# Fitting a nanobody to the surface of ketosteroid isomerase

This site on ketosteroid isomerase from Actinomycetes poses a problem of mixed chemistry. Its helices and loops set leucine, methionine and phenylalanine beside charged side chains and glycine backbone. A binder has to cover the oily parts without leaving polar groups stripped of water and short of partners.

Target sequence: MTTPLQTLSSYNDALAAGDMDAFVALLAPEIVWHQPGSHPLSGDHTGPGAVLDLLGGFMTASAGTFQVRPTDAPRVNGDLVALPVEFSGAREGRADLAMAGTDLFRISGGLIREVWLFSADQDVENAFWA

Starting nanobody (VHH): QVQLVESGGGLVQAGGSLKVSCAASGRTFSTYDFAWFRQAPGKEREFVSGITREGFTFYADSVKGRFTISRDNTKNTVSLQMDSLKPEDTAVYYCAALELGLGAFPRFSAKFYWGQGTQVTVSS

In silico complex, binder last:
């Protein structure tokens, strides 16, 4: 039985190989990605295709500068994994984004089934993506 | 891999309109996000507008309300309709295709493929 941490390990193996198909395979067909706030990409994104489009949207809007990186080890409670992160990006004419957040994943059966993103300052994030 | 060719540039009077287009070949069009960038003489290339595979659109603040980006997946083209043009819009306009990739979890990377550009000149 694949644990949530083993699923993250499989993802890291896909990253080491640069394998987008392997990344997509870790997304449950019924995945829901909850993007917080009130900006154009906010809301619920259902299915792997919508999740990829959301991530592509951040990269497109930021002209390729969007980044997310872990700031600490993941914390596990059953099927839930909380990952502290920092996310950053730049858009022309706006102050650069550099913000702490938390990504909460629900992972079971070797698949990522639900994601909630949390931002330290939602008003600043809303303004950055507007 | 993907090849991009811009067209439709030219000379236009201030307050006028112009449409630039980008034809994509050599790759599956529907898998890319696209963007328009522009570069005026002596300035850095700047983001103008972007459109995702599923049609989300983004605009630089300087062009919001005046420019409209669109894509046609059947003709493999991306277009930028430019209305209410100003002399400061004068630039070479570049089409770009964005390929999303992976970095270390949960990071992502992007690779841009660029066209050769089309000149837009707005006279006062």
């Amino acid at each position: 039985m694949t644990t949530p941490l083993q699923t993250l390990s499989s993802y890291n193996d896909a990253l080491a190989a640069g394998d987008m198909d392997a990344f997509v395979a870790l997304l449950a067909p019924e995945i829901v990605w909850h993007q917080p706030g009130s900006h154009p990409l906010s809301g619920d994104h259902t299915g792997p295709g919508a999740v990829l489009d959301l991530l592509g949207g951040f990269m497109t809007a930021s002209a390729g500068t969007f980044q997310v990186r872990p700031t600490d080890a993941p914390r596990v409670n059953g099927d839930l994994v909380a990952l502290p992160v920092e996310f950053s990006g730049a858009r022309e004419g706006r102050a650069d984004l550099a913000m702490a957040g938390t990504d909460l994943f629900r992972i079971s059966g070797g698949l990522i089934r639900e994601v909630w993103l949390f931002s330290a300052d939602q008003d600043v994030e809303n303004a950055f993506w507007a | 891999q993907v090849q991009l060719v811009e067209s439709g540039g030219g000379l236009v009077q201030a307050g006028g309109s112009l449409k630039v287009s980008c034809a994509a070949s050599g790759r599956t069009f529907s898998t890319y996000d696209f963007a328009w960038f522009r570069q005026a003489p002596g300035k850095e290339r700047e983001f103008v507008s972007g459109i995702t595979r599923e049609g989300f659109t983004f605009y630089a603040d300087s062009v919001k309300g005046r420019f409209t980006i669109s894509r046609d997946n059947t003709k493999n083209t991306v277009s930028l309709q430019m209305d209410s043009l100003k002399p400061e819009d004068t630039a070479v306009y570049y089409c770009a295709a964005l390929e999303l990739g992976l970095g270390a979890f949960p990071r992502f990377s992007a690779k841009f493929y660029w066209g050769q550009g089309t000149q837009v000149t707005v006279s006062s």

Numbering runs sequentially along each chain and follows no antibody scheme. Every structure here, and every gain, loss or tie in binding, is calculated rather than measured.

At the start, the binder's CDR2 lies against target L41 and D53, while CDR3 reaches from target L15, M20 and F23 across to A63 and G64. Each variant is built on the working design, the best one up to that point.

## D to S at position 33, L to F at position 98

Predicted affinity after these two changes, with the starting design as reference, decreases sharply. Binder D33 originally hydrogen-bonds to target T60, and binder L98 rests on target M59 and T60. The variant cannot be placed reliably, and neither change can be blamed alone. Both are dropped.

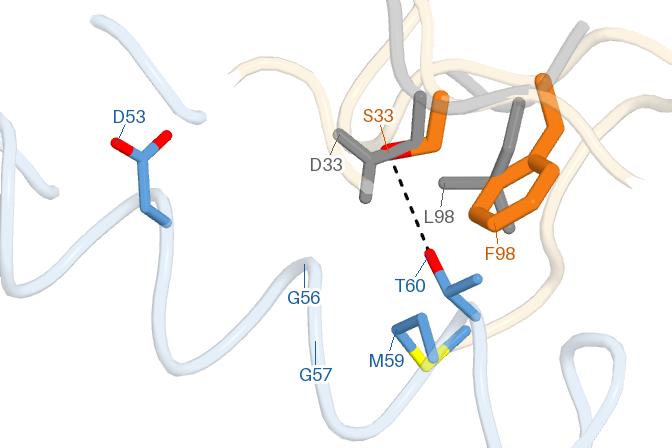
D to S at position 33 and L to F at position 98 near target D53, M59 and T60, with old side chains gray, new ones orange and target residues blue. In every panel, a dashed line is a polar contact in that particular model; the text follows the consensus of the predictions, so the two can differ.

## F to R at position 108

The R108 variant is predicted to bind the target much worse. Binder F108 sits against target F23 and L55, whereas the arginine version finds no dependable binding geometry. Putting a charge against that oily patch is probably costly, and F108 stays.

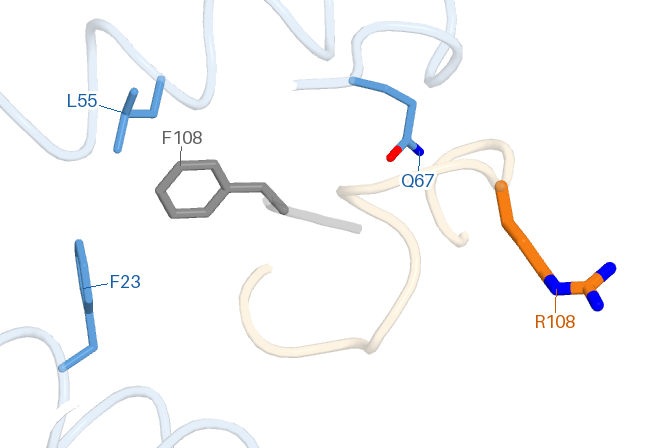
F to R at position 108, overlaid on the earlier pose, with target F23, L55 and Q67.

## S to L at position 109

What leucine does here, basically, is reduce predicted binding. Old and new side chains both only graze target M59, so the contacts do not explain the loss. The binder keeps S109.

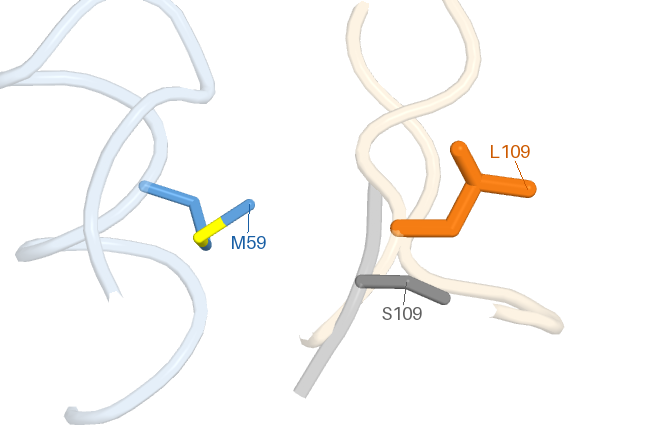
S to L at position 109 beside target M59.

## F to M at position 105, R to Y at 107, F to S at 108, F to V at 112

This variant is expected to bind far less avidly than the working design. Beforehand, binder F105 and R107 hardly engage the target, while binder F108 covers target F23 and L55, and binder F112 covers target A63 and G64. Losing those two rings is a plausible cause, but the new pose is uncertain. None of the changes is kept.

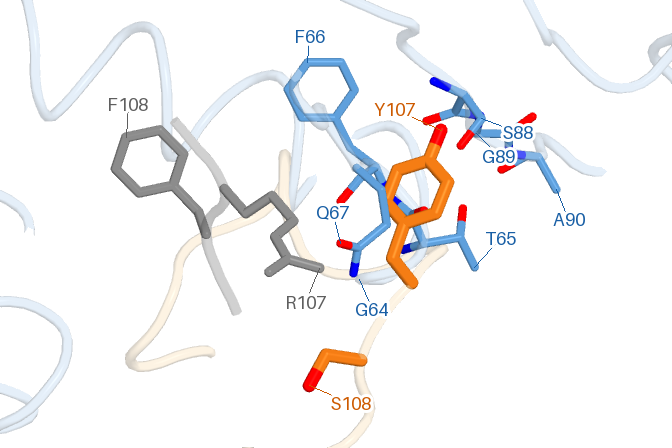
R to Y at position 107 and F to S at 108, overlaid on the earlier pose, near target G64, F66 and Q67.

## A to P at position 104

In the P104 variant, the binder's modelled hold on the target is stronger. Alanine only brushes target L15, whereas proline settles against target A16. Binder F108 also gains a backbone hydrogen bond to target Q67 and contact with V68. Proline restricts the backbone, which may favor a loop shape that fits this surface. P104 joins the working design.

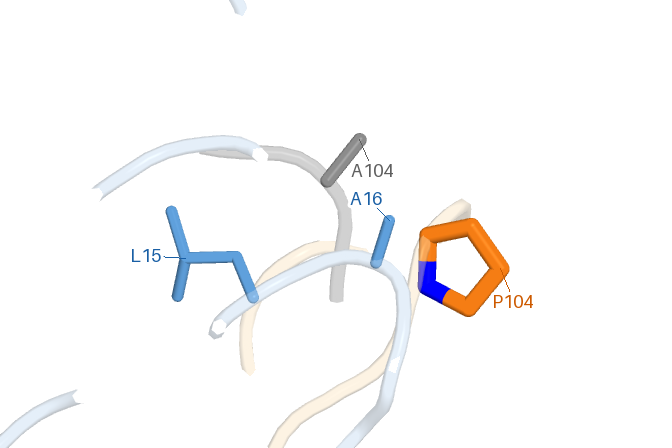
A to P at position 104 beside target L15 and A16.

## P to Y at position 106

Judged against the working design, the Y106 variant's predicted hold is looser. Proline contacts target Q67, while tyrosine spreads over target N12, L15, R69 and P70. The wider contact does not account for the decline, which may reflect a cost of rearranging this version of the loop. The change is set aside.

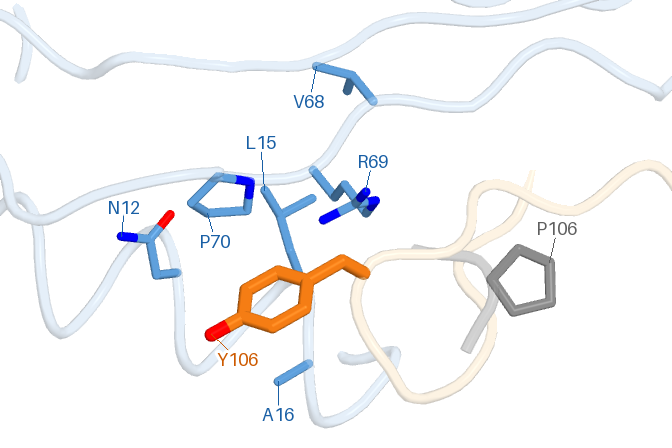
P to Y at position 106, with the old binder overlaid on the new pose, near target N12, L15, R69 and P70.

## T to R at position 52, R to V at position 107

Computed affinity falls far below that of the working design. Binder T52 had a hydrogen bond to target D53, and binder R107 lay along target L15 and P70 with a backbone hydrogen bond to Q67. The variant yields no trustworthy pose, although an arginine near an aspartate might look attractive. Both changes are discarded.

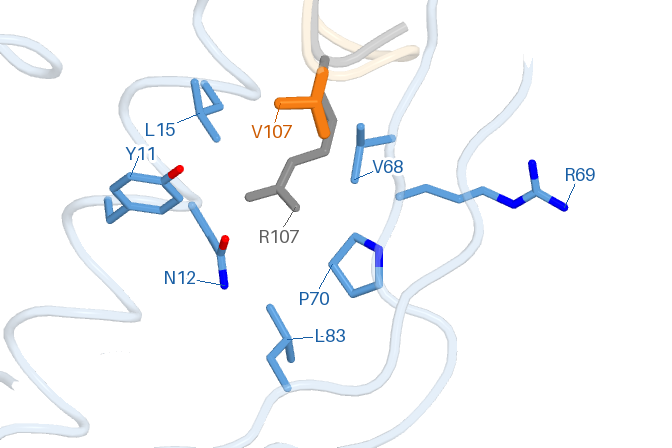
R to V at position 107 near target Y11, L15, V68 and P70.

## D to Y at position 33, F to E at position 112

This variant binds the target much worse in the prediction, and its placement is unresolved. Bulky tyrosine replaces the hydrogen-bond partner of target T60, and a carboxylate replaces the ring over target A63 and G64. Either could be harmful, and neither is retained.

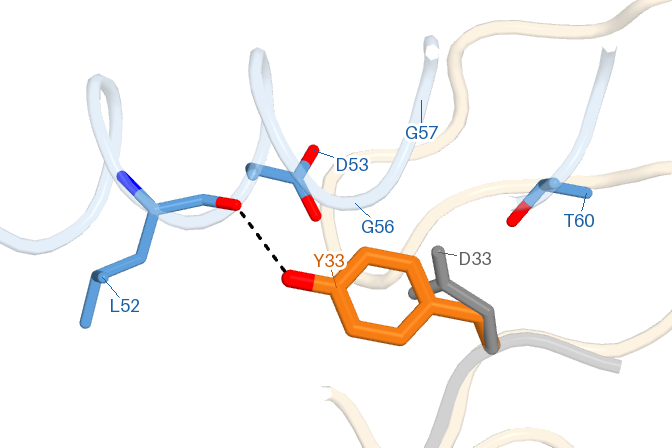
D to Y at position 33 near target D53, G56 and T60.

## L to Q at position 102, R to K at position 107

The effect of this pair is a large reduction in predicted binding. Binder L102 nestles among target L15, G18, M20 and F23, but glutamine merely skims G18. Lysine makes only faint contacts, giving up the arginine's fit against target L15 and P70 and its backbone hydrogen bond to Q67. Lost nonpolar contact is a likely cause, and the working design stands.

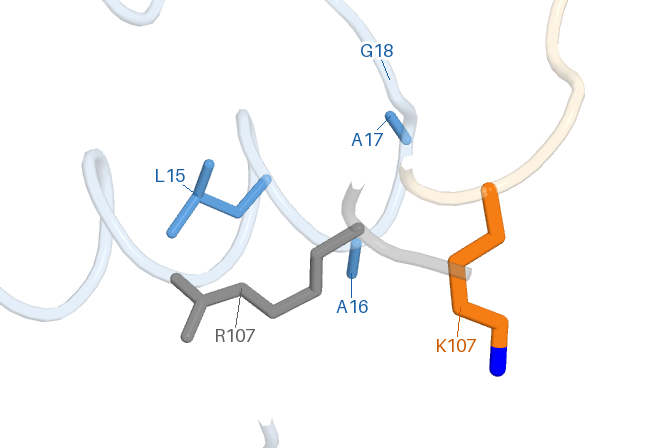
R to K at position 107, with the old binder overlaid on the new pose, beside target L15 through G18.

## T to I at position 52, F to E at 58, L to I at 100, A to S at 110

The variant is expected to bind much less avidly than the working design. It removes the hydroxyl that bonds to target D53 and puts a charge where binder F58 meets target L41, G57 and A61. It also reshapes binder L100, which contacts target M20 and L55, and alters the peripheral binder A110. No reliable complex emerges to distinguish these effects, and all four changes are dropped.

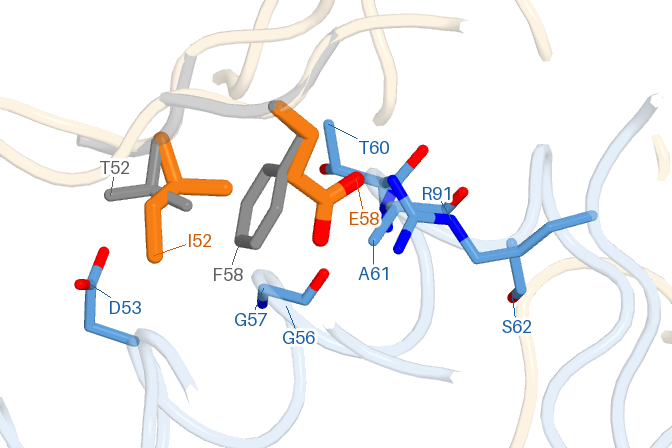
F to E at position 58 and T to I at 52, overlaid on the earlier pose, near target D53, G57 and A61.

## L to V at position 98, G to R at 101, P to Y at 106, R to G at 107

With these changes, the binder's predicted hold is stronger. The new residues touch the target only lightly: V98 near target T60, R101 near target M20, Y106 near target V68 and R69, and G107 near target L15. Backbone hydrogen bonds to target Q67 disappear, while binder D33 and A110 gain close contact with target T60 and M59, respectively.

Tyrosine at 106 is unfavorable on its own, so context seems to matter, perhaps because the neighboring glycine lets the loop resettle. No single change can be credited, and all four carry forward.

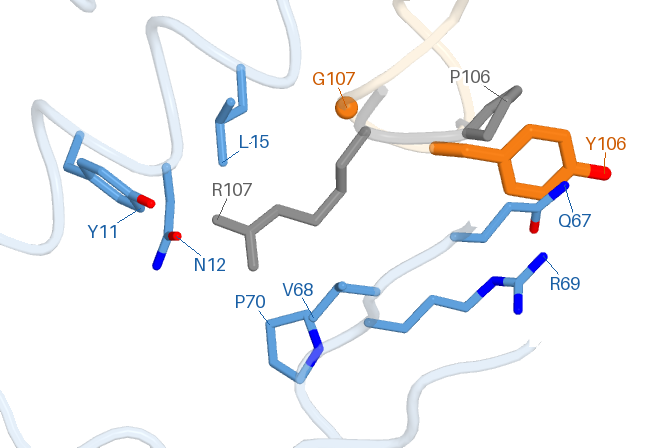
P to Y at position 106 and R to G at 107 near target L15, Q67, V68 and R69.

## E to G at position 54, F to I at position 56

Against the updated working design, this variant's modelled hold is firmer. Glycine keeps the backbone hydrogen bond to target D53 while removing a negative charge beside it. Isoleucine preserves contact with target L41 and adds P40, and binder D33 now meets target G56.

Reduced repulsion, a closer nonpolar fit, or both may outweigh the polar contacts lost, which include a salt bridge from binder R53 to target D53. Both changes are adopted.

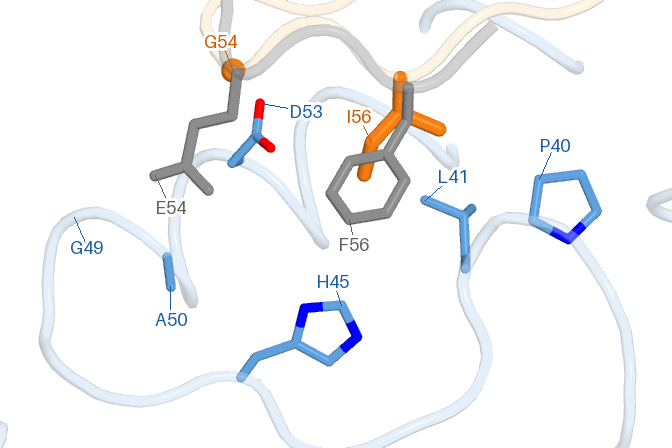
E to G at position 54 and F to I at 56 near target P40, L41 and D53.

## Y to F at position 106, S to T at position 109

Predicted affinity is roughly maintained after this pair. In the working design, binder Y106 now lies against target Y11, P70 and L83. Phenylalanine instead meets target L8, Y11 and F105, with a backbone hydrogen bond to Y11, apparently an even trade. Threonine, like serine, only skirts target M59. The working design is unchanged.

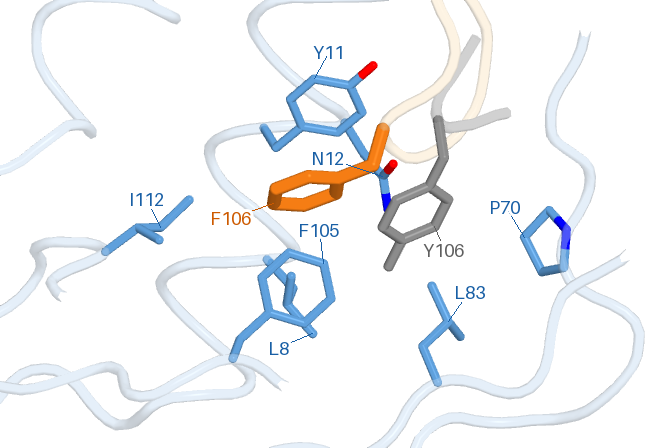
Y to F at position 106 among target L8, Y11, P70, L83 and F105.

## G to R at position 103

The R103 variant is computed to bind about as well as the working design. Glycine grazes target L15, and arginine grazes target L15 and Q67, suggesting an edge position with room to spare. The change is not carried forward.

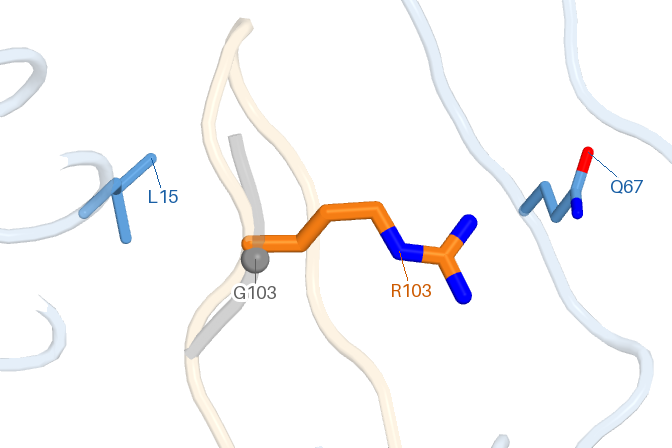
G to R at position 103 near target L15 and Q67.

## R to W at position 53, I to D at 56, F to Q at 105, F to M at 108

Together these changes reduce predicted binding. Tryptophan keeps the arginine's contacts with target D53, and binder position 105 has little contact either way. However, binder D56 brings a like charge near target D53, and binder M108 retains target L55 but loses L15 and F23. The hydrogen bond from binder T52 also goes. Repulsion and thinner nonpolar coverage may both contribute, and the set is rejected.

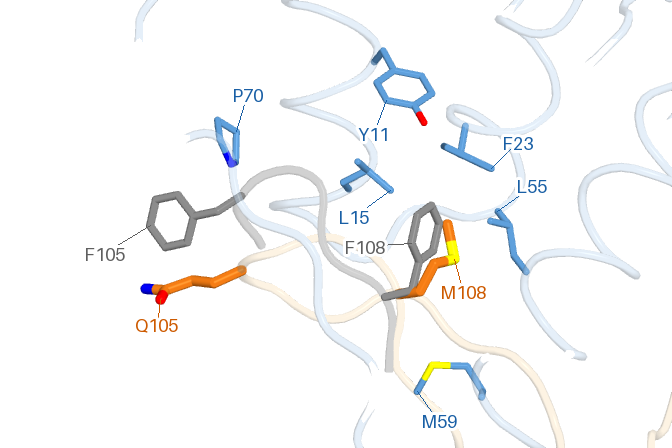
F to M at position 108 and F to Q at 105 near target L15, F23, L55 and P70.

## T to H at position 52, F to M at position 58

This variant is predicted to bind far less avidly than the working design. Histidine touches target D53 without threonine's hydrogen bond, and binder G54 loses its backbone bond to the same residue. Methionine keeps target L41 and A61 but exchanges P40 and G57 for W129. New contacts from binder F47 and a restored salt bridge from binder R53 apparently cannot compensate. Neither change is kept.

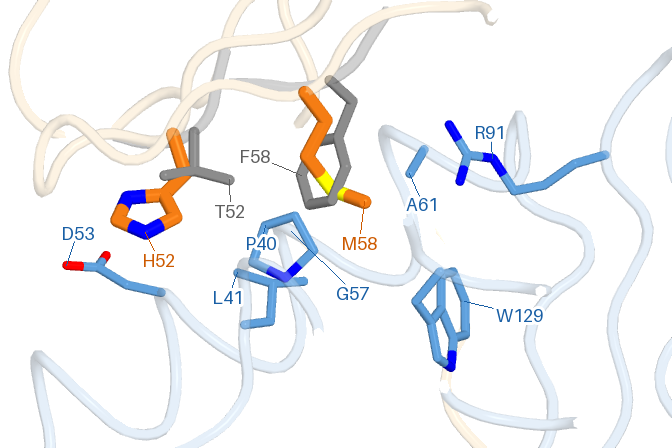
T to H at position 52 and F to M at 58 near target L41, D53, A61 and W129.

## L to K at position 102, F to T at position 112

Here the binder's computed hold is much weaker. Lysine lies by target A17 and G18, away from L15, M20 and F23, plausibly because its charge prefers water. Threonine makes no lasting contact where phenylalanine covered target A63 and G64, and binder F37 loses target A63 as well. The working design stays as it is.

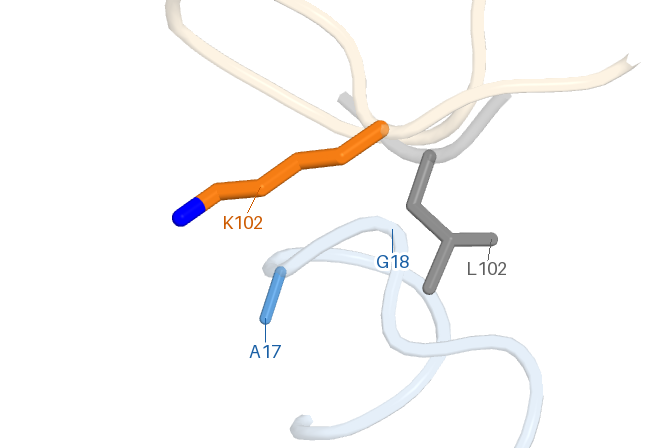
L to K at position 102, with the old binder overlaid on the new pose, beside target A17 and G18.

## R to N at position 53, L to F at 102, Y to V at 106, F to D at 108

Compared with the working design, this variant's predicted hold is far looser. Binder N53 keeps a backbone hydrogen bond to target D53, binder F102 covers much of leucine's patch, and binder V106 pairs with the backbone of target V68. Binder D108 hydrogen-bonds to target Q67 but abandons L15, F23 and L55. That loss fits the other results at 108, though it is not isolated here. These changes are left out.

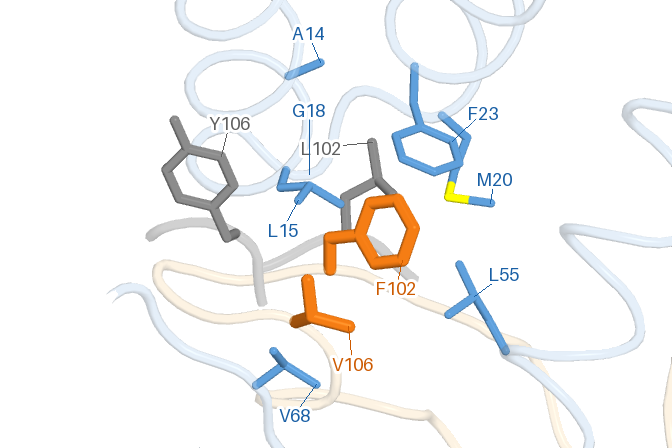
L to F at position 102 and Y to V at 106 near target L15, M20, F23 and V68.

## The resulting design

The best design is the one reached with E to G at position 54 and F to I at 56. It also carries V98, R101, P104, Y106 and G107. It is predicted to bind far better than the starting nanobody, and its interface is modelled with confidence.

Final sequence: QVQLVESGGGLVQAGGSLKVSCAASGRTFSTYDFAWFRQAPGKEREFVSGITRGGITFYADSVKGRFTISRDNTKNTVSLQMDSLKPEDTAVYYCAAVELRLGPFYGFSAKFYWGQGTQVTVSS

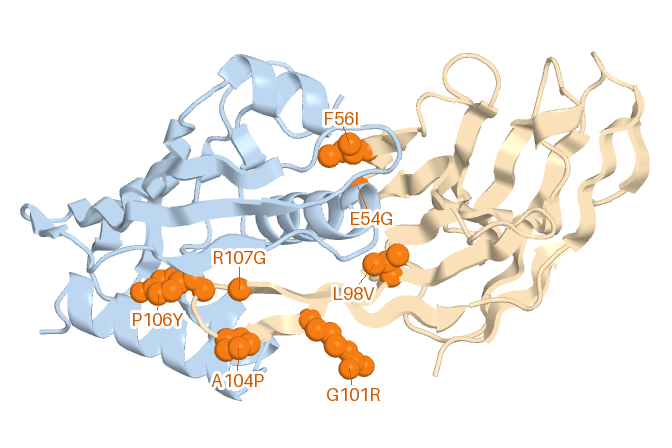
The whole final complex, with the target pale blue, the binder pale orange and side chains that differ from the start as orange spheres.

## What this target asks of a binder

The predictions favor nonpolar coverage of target L15, M20, F23 and L55, supplied by binder L100, L102 and F108. The clearest case is the ring at 108, where arginine alone causes a large predicted loss. They also favor phenylalanine at binder 58, over target P40, L41, G57 and A61, and at binder 112, over target A63 and G64, although that evidence comes from combined changes.

Around target D53, the preferred arrangement is a small hydrogen-bond donor at binder 52, backbone bonds from 53 and 54, and glycine at 54 paired with isoleucine at 56. Binder D33 remains despite its like charge, perhaps because it hydrogen-bonds to target T60. In CDR3, proline at 104 helps, and either tyrosine or phenylalanine appears workable at 106 in the loop that carries G107.

The modelled results argue against charged or small polar residues at the hydrophobic anchors, larger replacements for binder T52, leucine at binder 109, and acids at binder 54 or 56. They also caution against judging a side chain by its reach alone, since its value can depend on the loop around it.